Client: The target is a four-helix bundle copper-binding protein from Halobacteria, possibly one domain of it: MYQPTQSGHQQVGGTQPRGLTFEDTLTRDMRVALHDFEEVATVCNWCAEECLGEMGMEECARLCQDVADLAILNVQFIARDSPFGIDLAETFAYAAEECERECAQHPHDHCQECAAVLRRAVDSTWAMLDAFESIPQGRSQVPSQQY

The starting design is a 94-residue minibinder: SSSEEEAEDERKVAYLRALYLARLAEAKEKKARGELTLDDLKAYVEELVREVKKTGVSAESAYKLRKKYIYQAGFLFRDLGANADFDEYKRRYV

The two are predicted to dock like this:
Amino acid sequence: MYQPTQSGHQQVGGTQPRGLTFEDTLTRDMRVALHDFEEVATVCNWCAEECLGEMGMEECARLCQDVADLAILNVQFIARDSPFGIDLAETFAYAAEECERECAQHPHDHCQECAAVLRRAVDSTWAMLDAFESIPQGRSQVPSQQY
Amino acid sequence: SSSEEEAEDERKVAYLRALYLARLAEAKEKKARGELTLDDLKAYVEELVREVKKTGVSAESAYKLRKKYIYQAGFLFRDLGANADFDEYKRRYV
């Protein structure tokens, strides 16, 4: 289950103002990650298809397919507030970094675009996950004694 | 008893998490200034391994922390042309 940033705003007994959208229920970091998951799903599926048309690109195609599948599942889990969403997002971040490393080695335009999209998605995924793990007290984020 | 051990482990994990988020932020700032070196990144990973051991978190927590923060440094290693060092840390600790 994603950390409750505000499932409570949809409490029984109250009505939401006109115009509430699904995105109004998410944190900013979740909205950014959600957008990136959707882009990964699109671009990495395209990259996988292009790779299948090229000799020697089987590993890139396989990783892009897997990562695109994980991104699609992230979208679904965010929409449903799945209790497994944190674990899935972590798995996605690891797989996406491996896929990015593979794509970045290849000069094809589809590989380079996929690598750029994946790098952005990895960063936004960790931003979302780290915000969930942060306690709303200033000392939970940065130990000051080292500095 | 088991609940107390979990609570203590969680506090240690929170301390380590805060430490390494700070180290990653510091590394990213150095990179933005063109001052990040491979020795800096290696020192951060070696500090992570040392502090995880010193703090005495559970083996499961130790693995999760090493994996999470070594991977989060991965792009910095790549940007410095040091994928081989990243692969070695991943092999050794993940």
């Amino acid at each position: 289950m994603y950390q409750p940033t505000q499932s409570g705003h949809q409490q029984v007994g109250g009505t939401q103002p006109r115009g509430l959208t699904f995105e109004d229920t998410l944190t900013r970091d979740m909205r950014v990650a959600l957008h990136d998951f959707e882009e990964v799903a699109t671009v990495c599926n395209w990259c996988a298809e292009e790779c299948l048309g090229e000799m020697g690109m089987e590993e890139c195609a396989r990783l892009c397919q897997d990562v695109a599948d994980l991104a699609i599942l992230n979208v679904q889990f965010i929409a449903r507030d799945s209790p497994f969403g944190i674990d899935l997002a972590e798995t996605f971040a690891y797989a996406a970094e491996e896929c990015e490393r593979e794509c970045a080695q290849h000069p094809h335009d589809h590989c380079q675009e996929c690598a750029a999209v994946l790098r952005r998605a990895v960063d936004s995924t960790w931003a979302m996950l780290d915000a969930f793990e942060s306690i709303p007290q200033g000392r939970s984020q940065v130990p000051s004694q080292q500095y | 008893s088991s609940s107390e051990e979990e609570a203590e482990d969680e506090r240690k994990v929170a301390y380590l998490r805060a430490l390494y988020l700070a180290r990653l932020a510091e590394a990213k700032e150095k990179k933005a200034r063109g001052e990040l070196t491979l020795d800096d990144l290696k020192a951060y990973v070696e500090e992570l391994v040392r502090e995880v051991k010193k703090t005495g978190v559970s083996a499961e927590s130790a693995y999760k922390l090493r994996k999470k923060y070594i991977y989060q440094a991965g792009f910095l290693f790549r940007d410095l042309g040091a994928n081989a060092d990243f692969d070695e840390y991943k092999r050794r600790y993940v």

Consultant: The structures and outcomes here are all computed rather than measured.

Client: In the first trial, does K68T+K90Y undermine what the starting design already does well against the target?

Consultant: Yes, predicted binding falls sharply. The binder's K68, on helix 3, lies against the target's W126 and forms salt bridges with D130 and E133. Its K90, on helix 4, pairs with the target's E98, though it also sits near the like-charged R101. With both lysines replaced, the binder has no reliable placement. Losing positive charge opposite acidic residues is a plausible cause, but neither edit can be singled out.

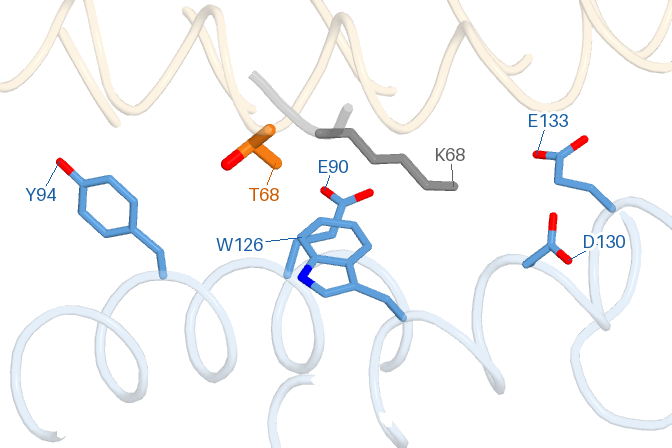
K68T near the target's W126, D130 and E133, with the old side chain in gray, the new one in orange and target residues in blue. Dashes in these pictures mark polar contacts in a single prediction; the discussion ignores those that don't recur across predictions.

Client: Should R78T be avoided?

Consultant: Yes, predicted binding drops. The binder's R78, on helix 3, forms a salt bridge with the target's E100 while lying close to the positive R119. Threonine only grazes R101 and R119, and the binder shifts position. The bridge seems to be worth more than relief from the nearby like charge.

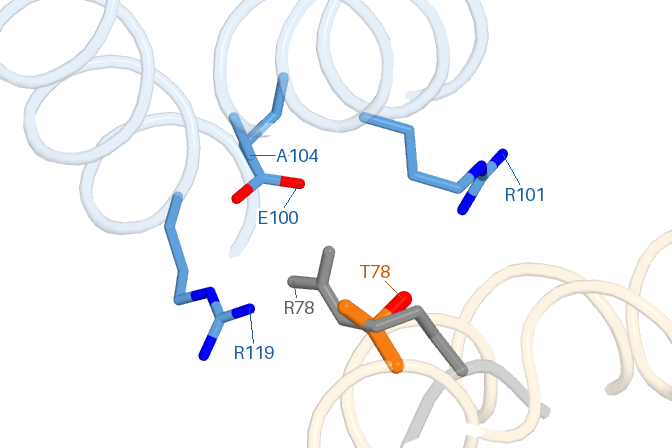
R78T with the target's E100, R101, A104 and R119.

Client: What's the binding verdict on S2D+R78S?

Consultant: Unfavorable: weaker predicted binding. Binder position 2, on helix 1, makes no lasting contact as either serine or aspartate. Serine at 78 gives up the bridge to the target's E100 and finds no stable replacement. The binder's K31 is no longer close to the target's like-charged R119, but that does not rescue the design. Given the previous trial, I suspect R78S, although it is not tested alone.

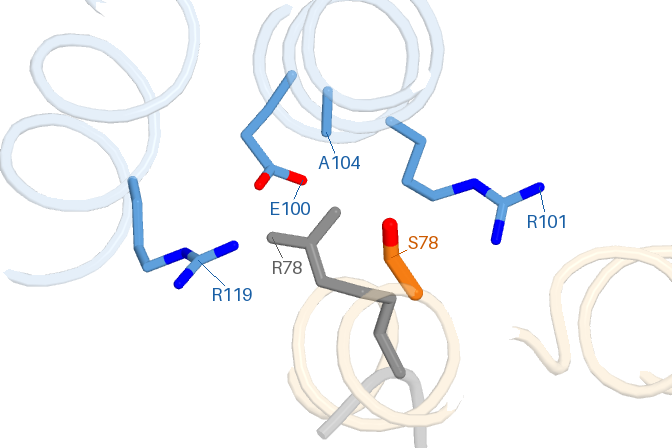
R78S with the target's E100, R101, A104 and R119.

Client: I'd welcome your opinion on whether K68Q+D87Y pushes the binder's affinity up or down.

Consultant: Down, and steeply, in the prediction. Glutamine can form hydrogen bonds but lacks the charge that K68 offers the target's D130 and E133. On the binder's helix 4, D87 only brushes the target's R101, and tyrosine adds considerable bulk there. No dependable pose emerges, and either edit could contribute.

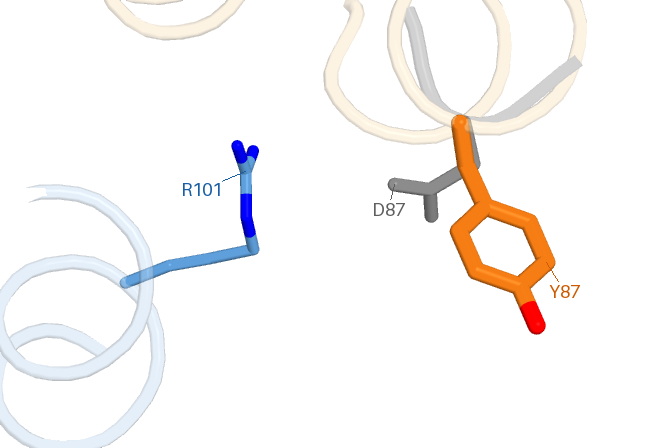
D87Y beside the target's R101, with the variant overlaid on the earlier design's pose.

Client: How would you classify the effect of K68R+N83D on affinity: enhancing, neutral or detrimental?

Consultant: Enhancing, by prediction, so both edits carry forward into a new incumbent, our best design so far. Arginine at 68 retains lysine's contacts with the target's W126, D130 and E133, and adds a salt bridge to E90 and a backbone hydrogen bond with Y94. Its broad, charged tip is well suited to a cluster of carboxylates.

On helix 4, N83's hydrogen bond to the target's R101 gives way to packing and a salt bridge from D83. The binder's R78 now has R101 as its like-charged neighbor instead of R119. Both edits make chemical sense, and this trial cannot divide the credit.

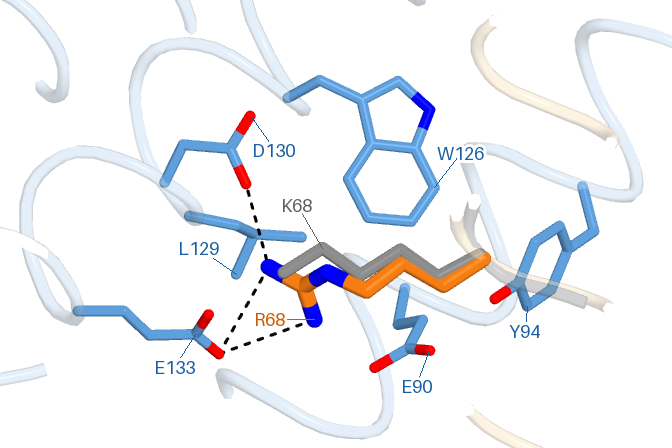
K68R among the target's E90, Y94, W126, D130 and E133.

Client: Which tag fits the K67L variant: better, worse or tie?

Consultant: Worse, by a wide predicted margin. The binder's K67, on helix 3, rests against the target's Y94. Leucine might seem a fair partner for an aromatic ring, yet the complex no longer has a trustworthy pose. Lysine's reach or its charge near an acidic surface may matter, but that packing contact alone doesn't explain so large a loss.

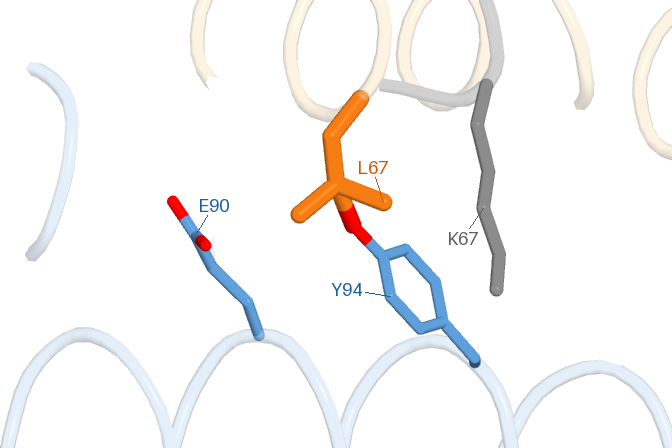
K67L with the target's E90 and Y94.

Client: Does R68E undermine what the incumbent does well?

Consultant: Yes, severely, according to the prediction. A negative side chain replaces the arginine that bridges the target's E90, D130 and E133, and the binder has no convincing placement. Attraction probably turns into repulsion. As a lone edit, it shows how sensitive position 68 is.

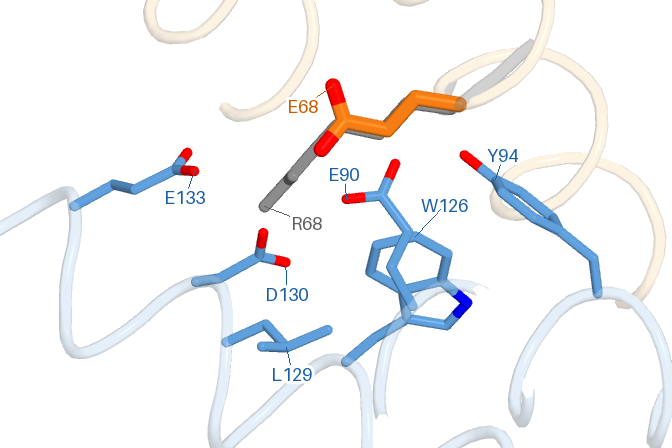
R68E, overlaid on the earlier design's pose, with the target's E90, W126, D130 and E133.

Client: Is K67L+R78E something to avoid?

Consultant: Yes, expected binding drops a long way. The lysine against the target's Y94 is gone, as is the arginine paired with E100, and the pose is unreliable. Glutamate at 78 could repel E100, even if it might suit the nearby R101. However, K67L causes a comparable collapse alone, so we learn little about R78E.

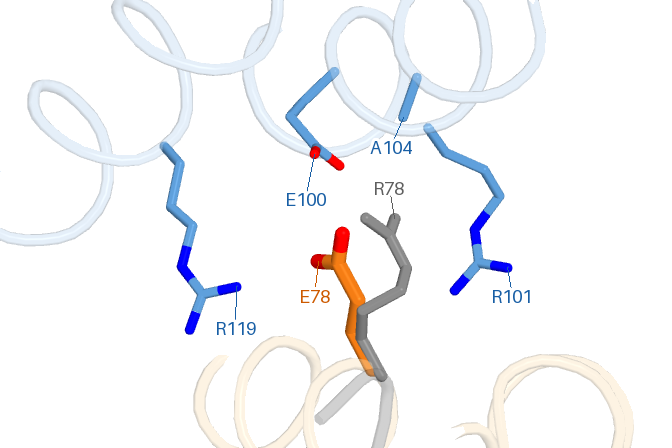
R78E, overlaid on the earlier design's pose, with the target's E100, R101 and R119.

Client: And the verdict on R68M?

Consultant: Unfavorable: much weaker predicted binding. Methionine is long and flexible, so it could in principle lie against the target's W126 as arginine does, but it cannot form salt bridges. No credible pose results. I infer that merely avoiding a negative charge is not enough at 68, and that the site needs a positive one.

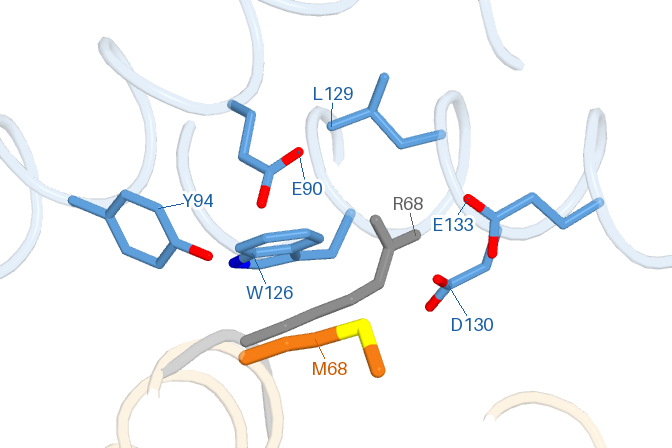
R68M, overlaid on the earlier design's pose, with the target's E90, W126, D130 and E133.

Client: In your opinion, does R68Y move affinity up or down?

Consultant: Far down, as modelled. Tyrosine offers a ring that might meet the target's W126 and a hydroxyl that might reach a carboxylate, yet the binder's position becomes uncertain. Those features apparently cannot replace arginine's pairing with the acidic cluster.

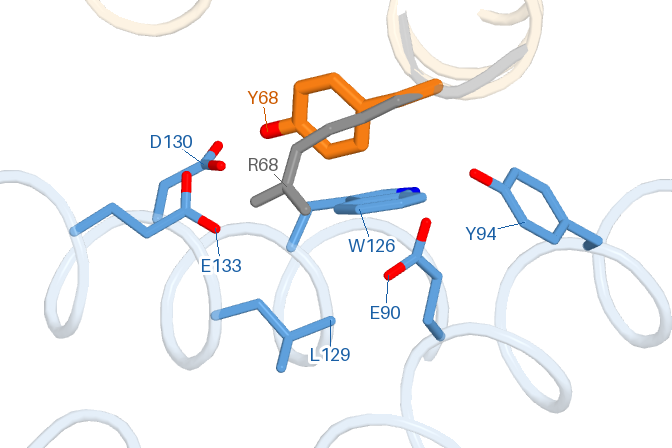
R68Y, overlaid on the earlier design's pose, with the target's E90, Y94, W126, D130 and E133.

Client: Would you class Q72V as enhancing, neutral or detrimental?

Consultant: Strongly detrimental to predicted affinity. The binder's Q72, a turn along helix 3 from R68, lies against the target's W126, and valine does too. But the binder's F75, which normally nestles among the target's E97, E100, R119 and V122, loses touch with E100 and V122. The like-charge encounter between binder K31 and target R119 also disappears. A short, branched, nonpolar residue may alter how the helix sits, loosening the packing farther along.

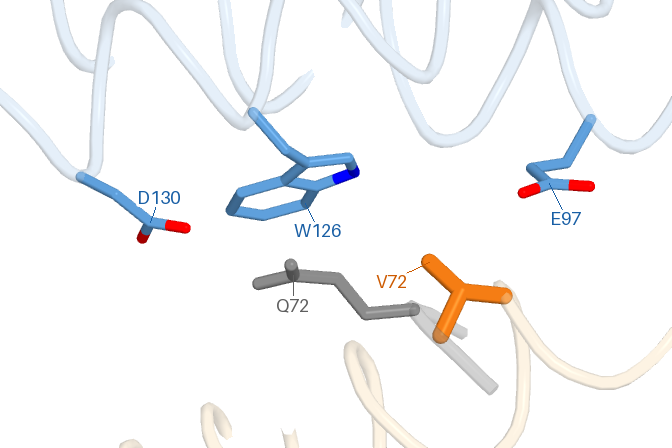
Q72V with the target's E97, W126 and D130.

Client: Better, worse or tie for F75E+R78W?

Consultant: Worse, in the prediction. Glutamate at 75 packs and forms a salt bridge with the target's R119, but it loses phenylalanine's contacts with E97, E100 and V122 and comes near the like-charged D123. Tryptophan at 78 lies against E97 and R101, at the price of the E100 bridge. The new contacts seem not to repay the old ones, though I cannot separate the two edits.

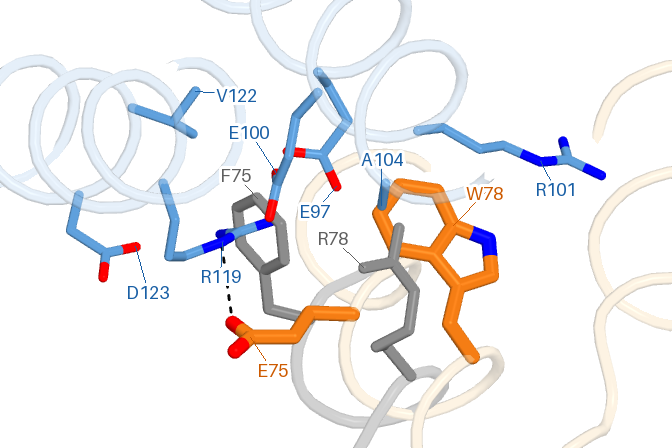
F75E+R78W with the target's E97, E100, R101, R119, V122 and D123.

Client: Does Q72R undermine the incumbent's strengths?

Consultant: No, it builds on them: predicted binding improves, and Q72R joins K68R+N83D in the new incumbent. Arginine preserves the packing on the target's W126 and adds a salt bridge to D130. The binder's R68 gives up its own bridge to D130 and the backbone hydrogen bond with Y94, while holding on to E90 and E133. Sharing the acidic patch between the arginines appears to work better than leaving it to R68.

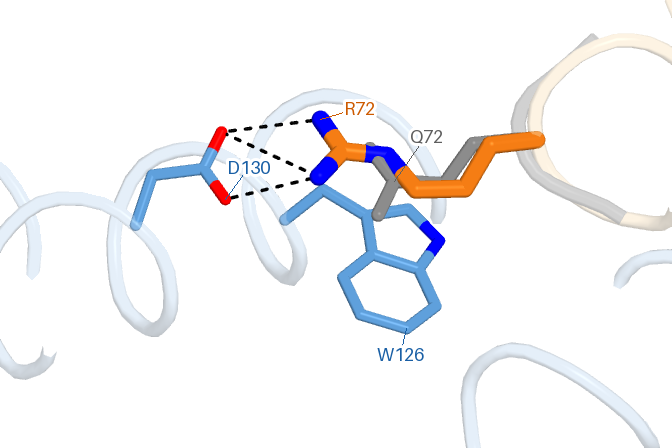
Q72R with the target's W126 and D130.

Client: Should R72M be avoided?

Consultant: Yes, computed binding drops heavily. Methionine still lies against the target's W126, but the bridge to D130 is lost. Glutamine, valine, arginine and methionine all touch that tryptophan from position 72, so touching it cannot be the whole story. Both nonpolar residues fare badly, which suggests that a polar tip matters here, preferably a positive one.

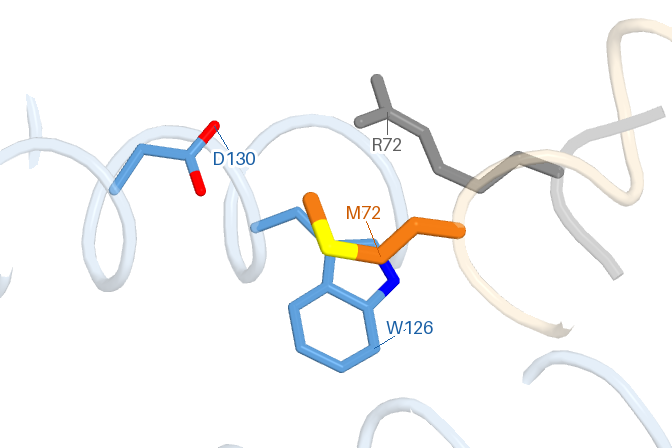
R72M with the target's W126 and D130.

Client: What's your verdict on D83N?

Consultant: Indifferent: no real change in predicted binding, so the incumbent keeps D83. Asparagine still packs against the target's R101 without the salt bridge, and the binder's R78 ends up near R119 instead of R101. The charge at 83 thus seems dispensable. That points to K68R as the main source of the earlier joint gain, with the caution that R72 is now present too.

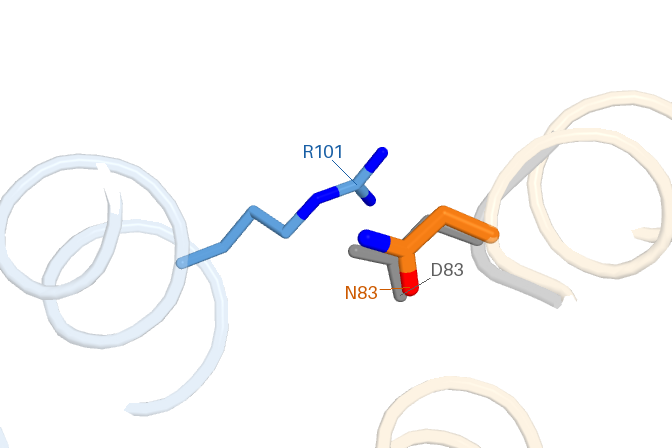
D83N beside the target's R101.

Client: Would you say R68I pushes affinity up or down?

Consultant: Down, with a large predicted loss. In the incumbent, R68 bridges the target's E90 and E133 and packs on W126. Isoleucine is shorter, branched and uncharged, and the binder has no reliable pose with it. Even with R72 attending to D130, position 68 appears to need its own positive charge.

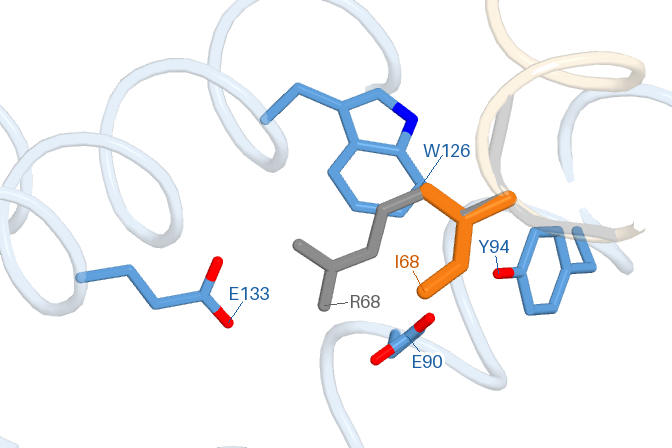
R68I, overlaid on the earlier design's pose, with the target's E90, Y94, W126 and E133.

Client: Which design comes out best overall?

Consultant: The one carrying K68R+Q72R+N83D, which is predicted to bind far better than the start and has a confidently modelled interface: SSSEEEAEDERKVAYLRALYLARLAEAKEKKARGELTLDDLKAYVEELVREVKKTGVSAESAYKLRKRYIYRAGFLFRDLGADADFDEYKRRYV

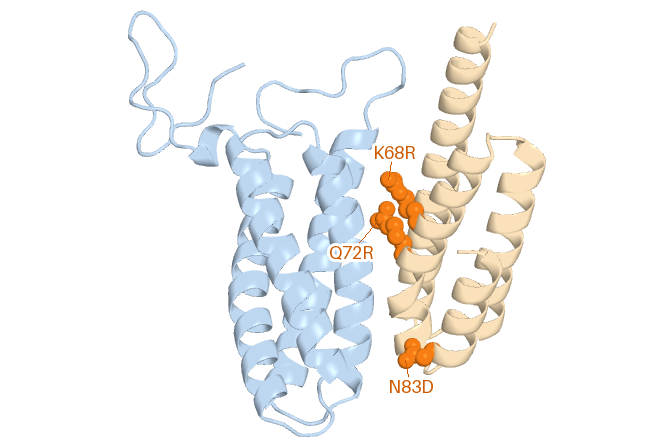
The whole final complex, with the target in pale blue, the binder in pale orange and the side chains that differ from the start as orange spheres.

Client: So what does this target want from a binder?

Consultant: The predictions favor long, positive side chains on helix 3, facing the acidic residues around the target's W126. Arginine does best among the residues tried at binder positions 68 and 72, with R68 reaching E90 and E133, R72 reaching D130, and both lying against the tryptophan. They also favor keeping K67 against the target's Y94 and R78 paired with E100. The binder's F75 packs broadly and looks worth retaining, though it is never edited alone.

On helix 4, either aspartate or asparagine at 83 suits the target's R101. Other modelled contacts lack a separate test: binder Y71 with target Y94, E97 and E98, D79 with R119, D87 with R101, K90 with E98, and, from helix 1, R17 with E133 and L21 with D130.

The predictions argue against uncharged or acidic residues at 68, nonpolar ones at 72, leucine at 67 and short side chains at 78. Where the binder meets this target's acidic residues, they favor side chains that provide packing and complementary charge together.